Engineer: The target is a bacterial VOC domain-containing protein.

Target sequence: MAGPHTGEPNIFVGLHYRDSRAALAWLERAFGFEKTLEIPGPDGNVMHAEMQLGPGIIMLGSGPKDTTTWGANTQGLYVYLPDPDAHFARAKKAGAKIIQQPETTSYGARGYFAHDPEGFLWGFSTYRPQPATV

Starting minibinder: SAVADSVRRRLRAFFEEAGLTPRLRRLIEVDIDEGPAFALGFVPAGERIMLRLRYPDPRTGRRVRAILFFDTREEAEAAIEILRRWAEEAR

Predicted starting complex, target first:
């Protein structure tokens, strides 16, 4: 069976926020995401949004944390960045809860971890996972 | 009319939330579309009357897309007329 189209991203994170409007503003300020699509709901909430950081796109929706549909949400997000230290300073200034300050691993990767305002875990690091070759 | 008033209030609320000043409103591109819609989350799949907007983000200047769903084509056409009028007033 043929796989996804080579060279184009085909996996996109869907995040469900209780207050997606606040999340949009915070993600722009703290992490540098830029909104690319918004579908507003009937009462001014955000029914669906998409945000971009470099080549990456995330998707957001609004609503209460519904574990029946969404599960326990034990996953985190990993973002490649060339300069996690500068990004860390921005995120800390914006009030991100720092889980791990910037560290360099024995393999030379530099990165840090933080929670966003609704508790999602985000990692920002210079390690870029590589696809399988041949 | 009641339809136009309802649509006008909805558009005004959207623009205020988006931070669109009167000057920026003339830069909005808009199309009406009808067809299947789907988004992650709880937006039901199905045929929709959609107003597709493209507007400049006041903070970055980059184009943001928006989709407004309407129950009737009359409402969507009223929205286009309101947006056209607001763009003319902003010249």
């Amino acid at each position: 069976m043929a796989g996804p189209h080579t060279g184009e991203p085909n996996i996109f994170v869907g995040l469900h926020y209780r207050d997606s409007r606040a999340a949009l503003a915070w993600l722009e300020r703290a992490f540098g995401f830029e909104k690319t699509l918004e579908i507003p709901g009937p009462d001014g909430n955000v029914m669906h949004a998409e945000m971009q950081l470099g080549p990456g796109i995330i998707m957001l929706g609004s609503g209460p944390k519904d574990t029946t549909t969404w599960g326990a949400n034990t996953q985190g997000l990993y973002v490649y960045l060339p300069d996690p230290d500068a990004h860390f300073a921005r995120a800390k200034k914006a009030g991100a809860k720092i889980i791990q300050q910037p560290e360099t691993t024995s393999y030379g990767a530099r990165g840090y971890f933080a929670h966003d305002p609704e508790g999602f875990l985000w990692g920002f690091s210079t390690y870029r996972p590589q696809p399988a070759t041949v | 009319s009641a339809v136009a008033d309802s649509v006008r209030r909805r558009l005004r609320a959207f623009f205020e939330e988006a931070g669109l000043t009167p000057r920026l409103r003339r830069l909005i591109e808009v199309d009406i579309d009808e067809g299947p819609a789907f988004a992650l989350g709880f937006v039901p799949a199905g045929e929709r009357i959609m107003l597709r907007l493209r507007y400049p983000d006041p903070r970055t200047g980059r184009r943001v897309r928006a989709i407004l769903f309407f129950d009737t084509r009359e409402e969507a056409e009223a929205a286009i007329e309101i947006l056209r009028r607001w763009a003319e007033e902003a010249r």

Analyst: All structures and mutation effects here are computed predictions, not measurements.

Engineer: What does mutating the binder from L to I at position 68 do?

Analyst: It is expected to enhance affinity, and this design becomes the template for further mutations. Both side chains, on the binder's third strand, rest against target P40. Binder F42 also gains contact with target G14 and M59, so the benefit may be indirect.

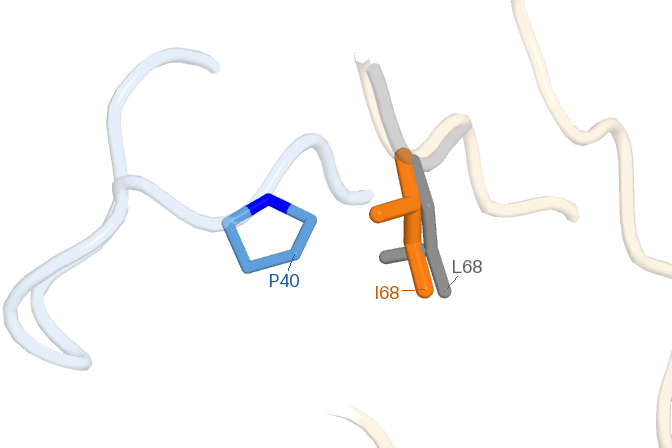
L to I at position 68 beside target P40, with the old side chain gray, the new one orange and target residues blue. Throughout, dashed lines are the polar contacts of just the one model drawn; the text follows the consensus of the predictions, so the two can differ.

Engineer: Next come L to V at position 53 and I to F at position 68.

Analyst: The pair scores above the template and replaces it. Position 53, on the second strand, has no lasting target contact either way. Binder F68 still meets target P40, and aromatic rings often stack well on proline, but neither mutation can take sole credit.

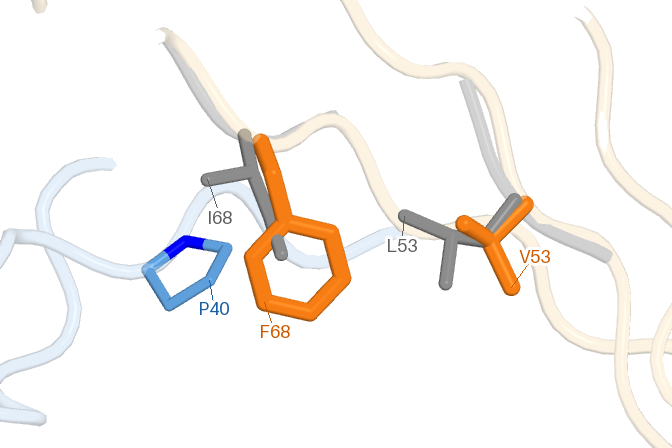
I to F at position 68 and L to V at position 53, with target P40.

Engineer: What about F to Q at position 42 with I to M at position 67?

Analyst: Predicted affinity is about the same, so the template stays. Binder loop residue 42 gives up target G14 and M59, but nearby L40 picks them up, perhaps compensating. Binder M67, still hydrophobic, keeps isoleucine's contacts with target L37 and I39.

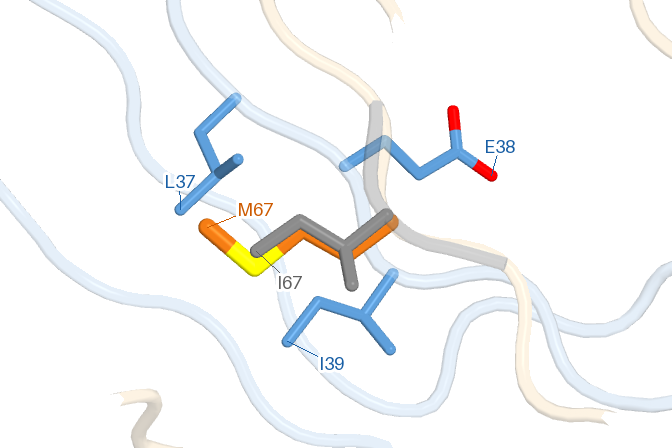
I to M at position 67, with target L37, E38 and I39.

Engineer: And E to Q at position 17 with R to Q at position 62?

Analyst: The modelled interaction gets weaker. Q17, on the binder's first helix, adds a hydrogen bond to target R21, but neutral Q62 on the third strand loses the salt bridge to target E34. That loss may outweigh the gain.

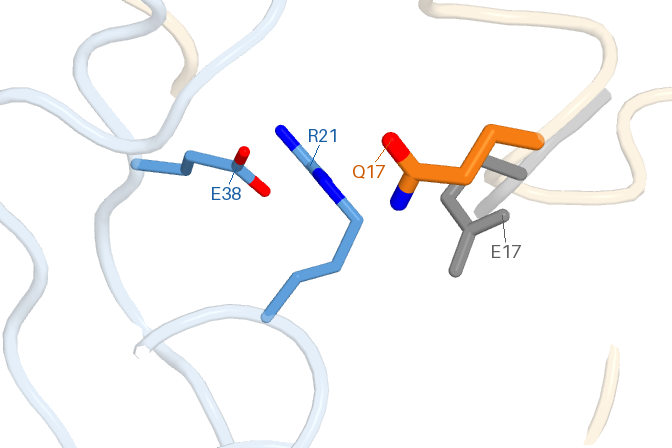
E to Q at position 17, with target R21 and E38.

Engineer: How does R to E at position 65 fare?

Analyst: It is predicted to bind more weakly. The binder's backbone still hydrogen-bonds to target T36 and E38, pairing strand with strand, but the salt bridge to target E50 disappears. Replacing a positive charge with a negative one near that glutamate is the likely cost.

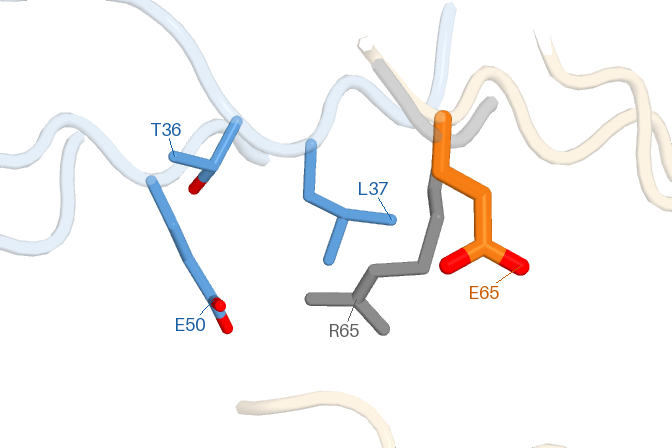
R to E at position 65, with target T36, L37 and E50.

Engineer: What follows from V to E at position 43 and Y to H at position 55?

Analyst: They are expected to reduce affinity. Binder loop residue V43 lies against target M47 and H48, whereas E43 holds no stable contact, perhaps because burying a charge is costly. Binder position 55 also loses its faint contact with target K35.

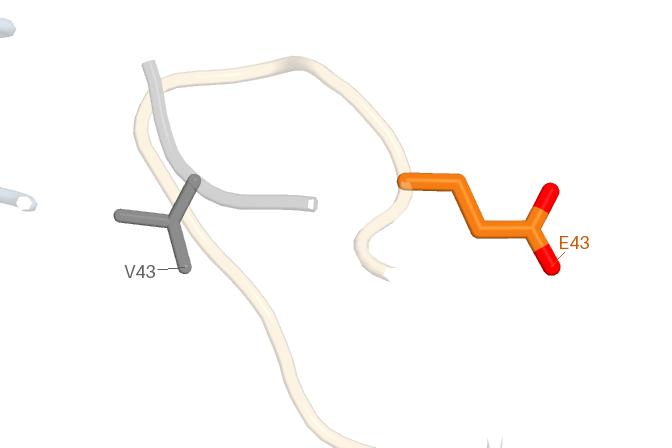
V to E at position 43, with the old binder laid onto the new pose.

Engineer: This round combines F to S at position 14 and F to L at position 42.

Analyst: It scores far below the template. Beforehand, F14 on the binder's first helix covers target E38 and P40, while binder F42 meets target G14 and M59. The variant cannot be placed reliably on the target, so its contacts offer no explanation.

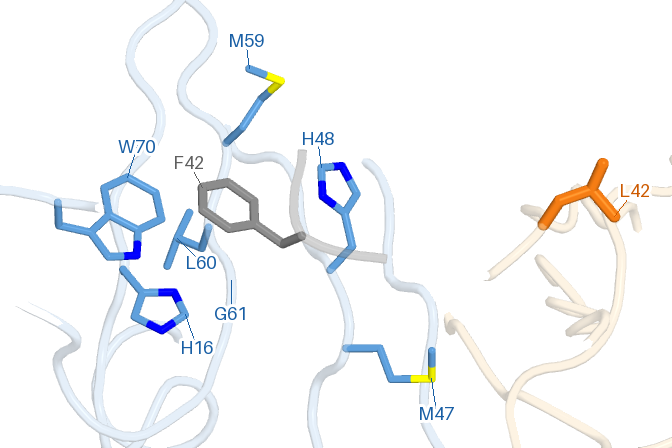
F to L at position 42, laid onto the earlier pose near target H16, M47, M59 and W70.

Engineer: What about F to A at position 14 with V to I at position 64?

Analyst: This is expected to be a much weaker binder, again with no dependable pose. In the template, binder V64 sits against target K35 and T36. This round and the previous one both remove the F14 ring, which suggests it matters, though neither isolates it.

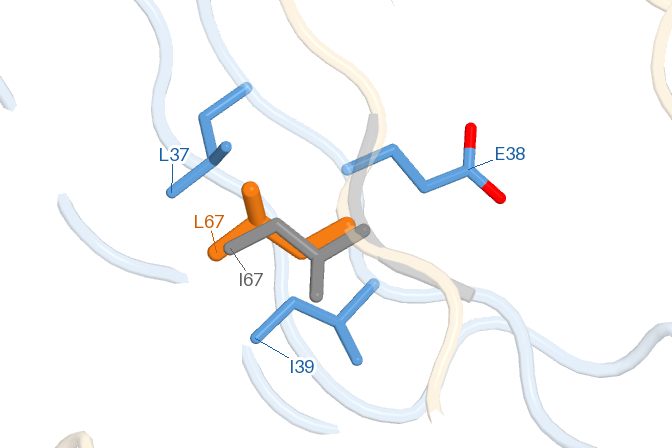
For comparison, I to L at position 67, with target L37, E38 and I39.

Engineer: That comparison aside, one round falls between those two: V to P at position 64 with I to L at position 67. How does it fare?

Analyst: Binding is predicted to weaken. Binder P64 keeps target T36 but loses K35, and neighboring R65 loses its salt bridge to target E50. Binder L67 retains isoleucine's contacts. Proline may distort the strand, though its effect is not isolated.

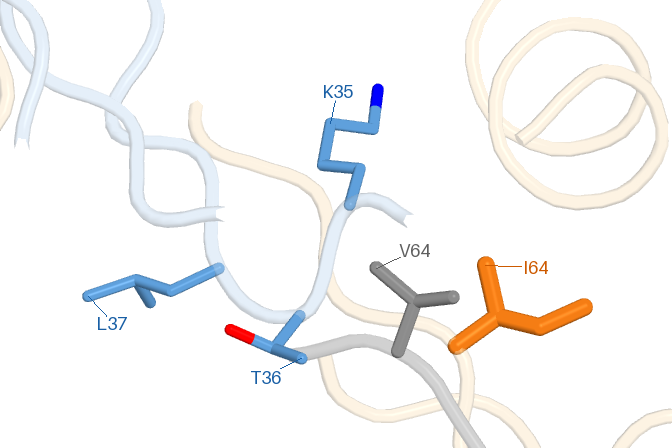
V to I at position 64, laid onto the earlier pose near target K35, T36 and L37.

Engineer: What does F to L at position 42 do alone?

Analyst: It scores level with the template, which is kept. Binder L42 loses target G14 and only grazes M59. Since this template tolerates that, the large drop with S14 and L42 together probably comes from losing F14, or from the combination.

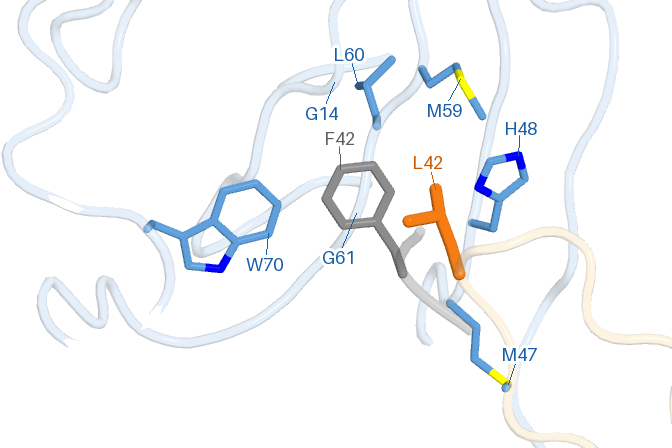
F to L at position 42, with target G14, M47, M59 and W70.

Engineer: Next are I to V at position 67 and F to T at position 68.

Analyst: The modelled interaction gets far weaker, and no trustworthy pose emerges. The original pair covers target L37, I39 and P40. Shrinking both side chains plausibly leaves too little hydrophobic surface for that stretch.

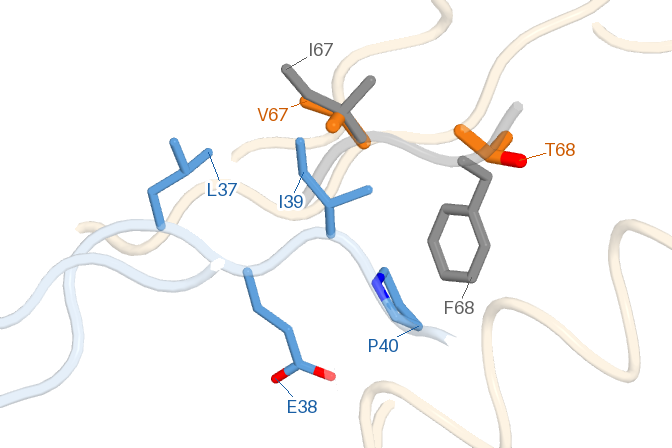
I to V at position 67 and F to T at position 68, with target L37 through P40.

Engineer: And L to F at position 40 with I to T at position 67?

Analyst: Together they are expected to reduce affinity. Binder loop residue 40 trades target I39 for G14, M59 and W70. The smaller, polar T67 keeps its backbone bond to target E38 but loses L37, which may explain the decline.

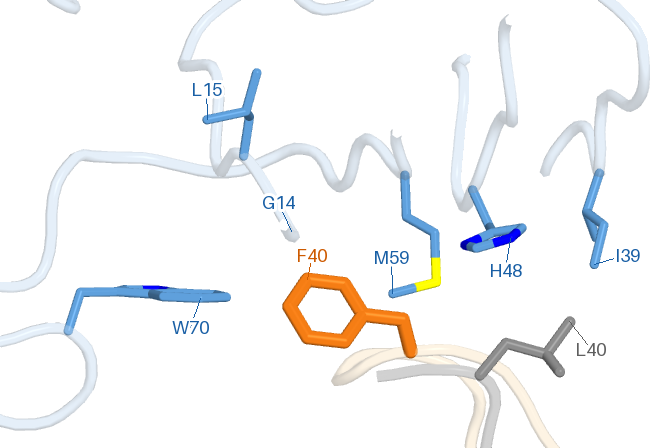
L to F at position 40, with target G14, I39, M59 and W70.

Engineer: How about T to N at position 60 and F to L at position 68?

Analyst: That design is predicted to bind more weakly. Binder position 60 still only brushes target E34, and 68 still meets target P40, so local contacts explain little. Elsewhere, binder R10 and L40 lose target P42 and I39, respectively.

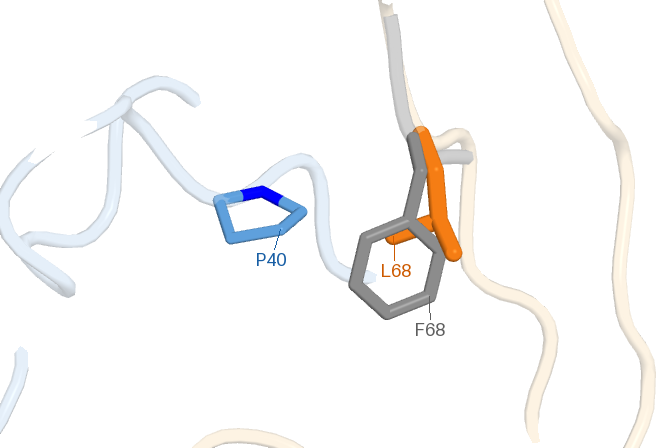
F to L at position 68, with target P40.

Engineer: What happens with E to Y at position 17 and D to N at position 57?

Analyst: The design is predicted to bind more tightly and becomes the template. Binder Y17 keeps contact with target R21 and also reaches E38, forming a hydrogen bond. Binder N57 removes a negative charge near target E28 and hydrogen-bonds to target E34, as binder T60 now does. Both mutations seem suited to this acidic surface, but their shares are unknown.

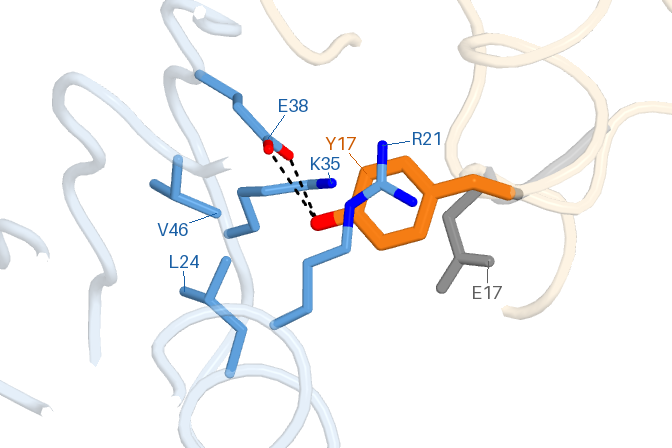
E to Y at position 17, with target R21, L24 and E38.

Engineer: Then F to K at position 42 with R to K at position 62?

Analyst: It scores far below the new template, and the binder sits differently. K62 keeps the positive charge but not the salt bridge to target E34. Binder position 42 has no persistent contact before or after, and either mutation could be responsible.

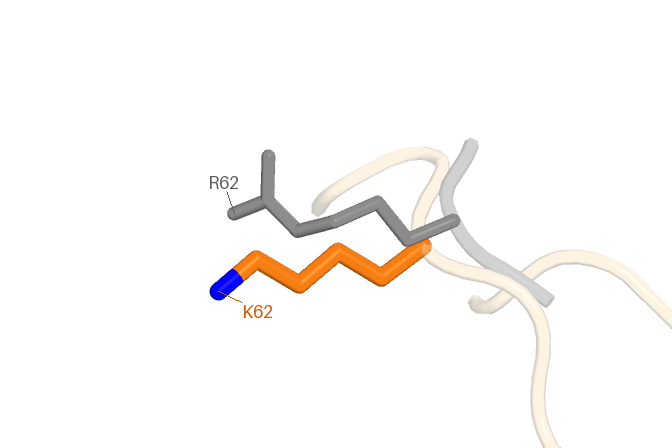
R to K at position 62, with the old binder laid onto the new pose.

Engineer: What about R to K at position 65 and I to T at position 67?

Analyst: Expected affinity falls sharply. The backbone hydrogen bonds survive, but binder K65 lacks the salt bridge to target E50, and binder T67 loses target L37. Strand pairing alone appears insufficient without these side-chain contacts.

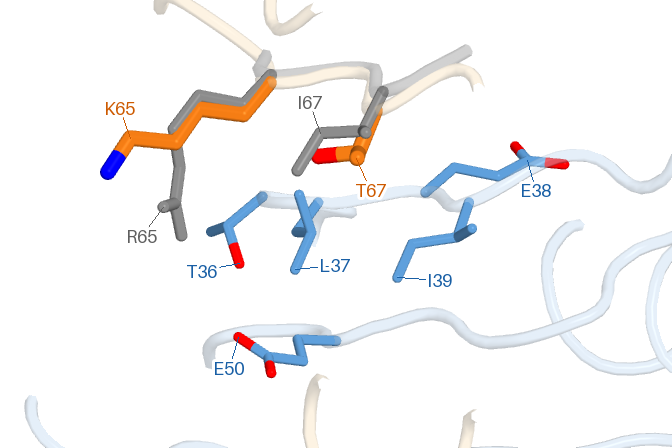
R to K at position 65 and I to T at position 67, with target L37, I39 and E50.

Engineer: How does F to L at position 42 fare on the current template?

Analyst: Here it is expected to be a far weaker binder, with an altered pose. Neither side chain holds a stable target contact, so the contacts do not explain it. A mutation tolerated in one template can be costly in another.

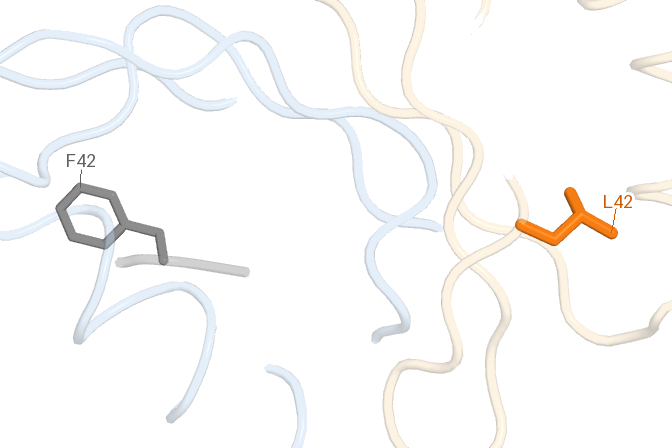
F to L at position 42, with the old binder laid onto the new pose.

Engineer: And Y to H at position 17 with I to K at position 67?

Analyst: The modelled interaction weakens. Binder H17 loses tyrosine's contacts with target R21 and E38. Binder K67 still lies along target L37 and I39, but brings a charge to a hydrophobic patch. Both may contribute.

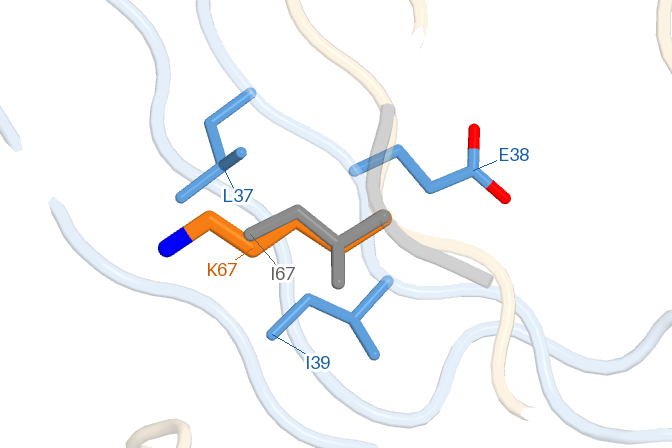
I to K at position 67, with target L37, E38 and I39.

Engineer: What about Y to F at position 17 and I to V at position 67?

Analyst: They are expected to reduce affinity greatly. Without the hydroxyl, binder F17 keeps target R21 but loses E38, hydrogen bond included. The shorter V67 no longer reaches target L37. The two effects cannot be separated.

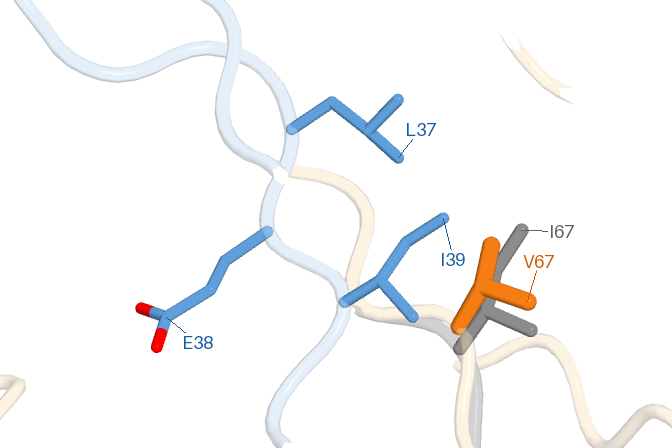
I to V at position 67, with target L37, E38 and I39.

Engineer: Which design comes out best overall?

Analyst: The template carrying E to Y at position 17, L to V at position 53, D to N at position 57 and L to F at position 68. It is predicted to bind far more tightly than the start, with a confidently modelled interface.

Final sequence: SAVADSVRRRLRAFFEYAGLTPRLRRLIEVDIDEGPAFALGFVPAGERIMLRVRYPNPRTGRRVRAIFFFDTREEAEAAIEILRRWAEEAR

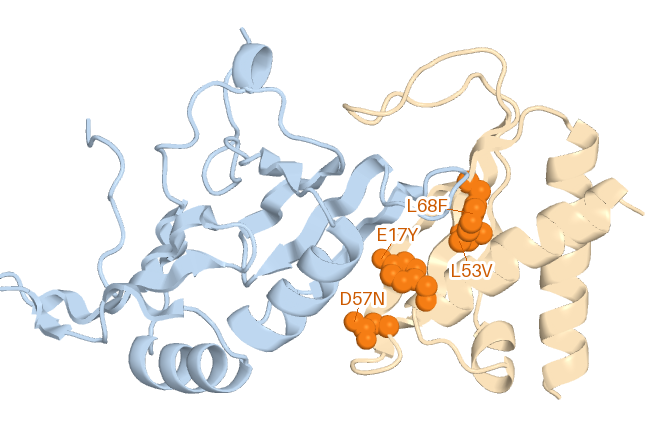
The final complex, with the target pale blue, the binder pale orange and side chains that differ from the start as orange spheres.

Engineer: What does this target want from a binder?

Analyst: The predictions favor a binder strand paired with target T36 and E38. Along it, they favor arginine at 62 and 65 for target E34 and E50, a hydrophobic residue at 67 that reaches both L37 and I39, and phenylalanine at 68 against P40. Around it, they favor binder F14 over target E38 and P40, Y17 bonding to E38, and neutral N57 beside E34, though much of this rests on paired mutations.

They disfavor designs that shrink binder F14 or I67, put proline at 64, place glutamate at 43 or 65, or swap those arginines for lysine. They also favor keeping F42 in the final design, even without a lasting target contact.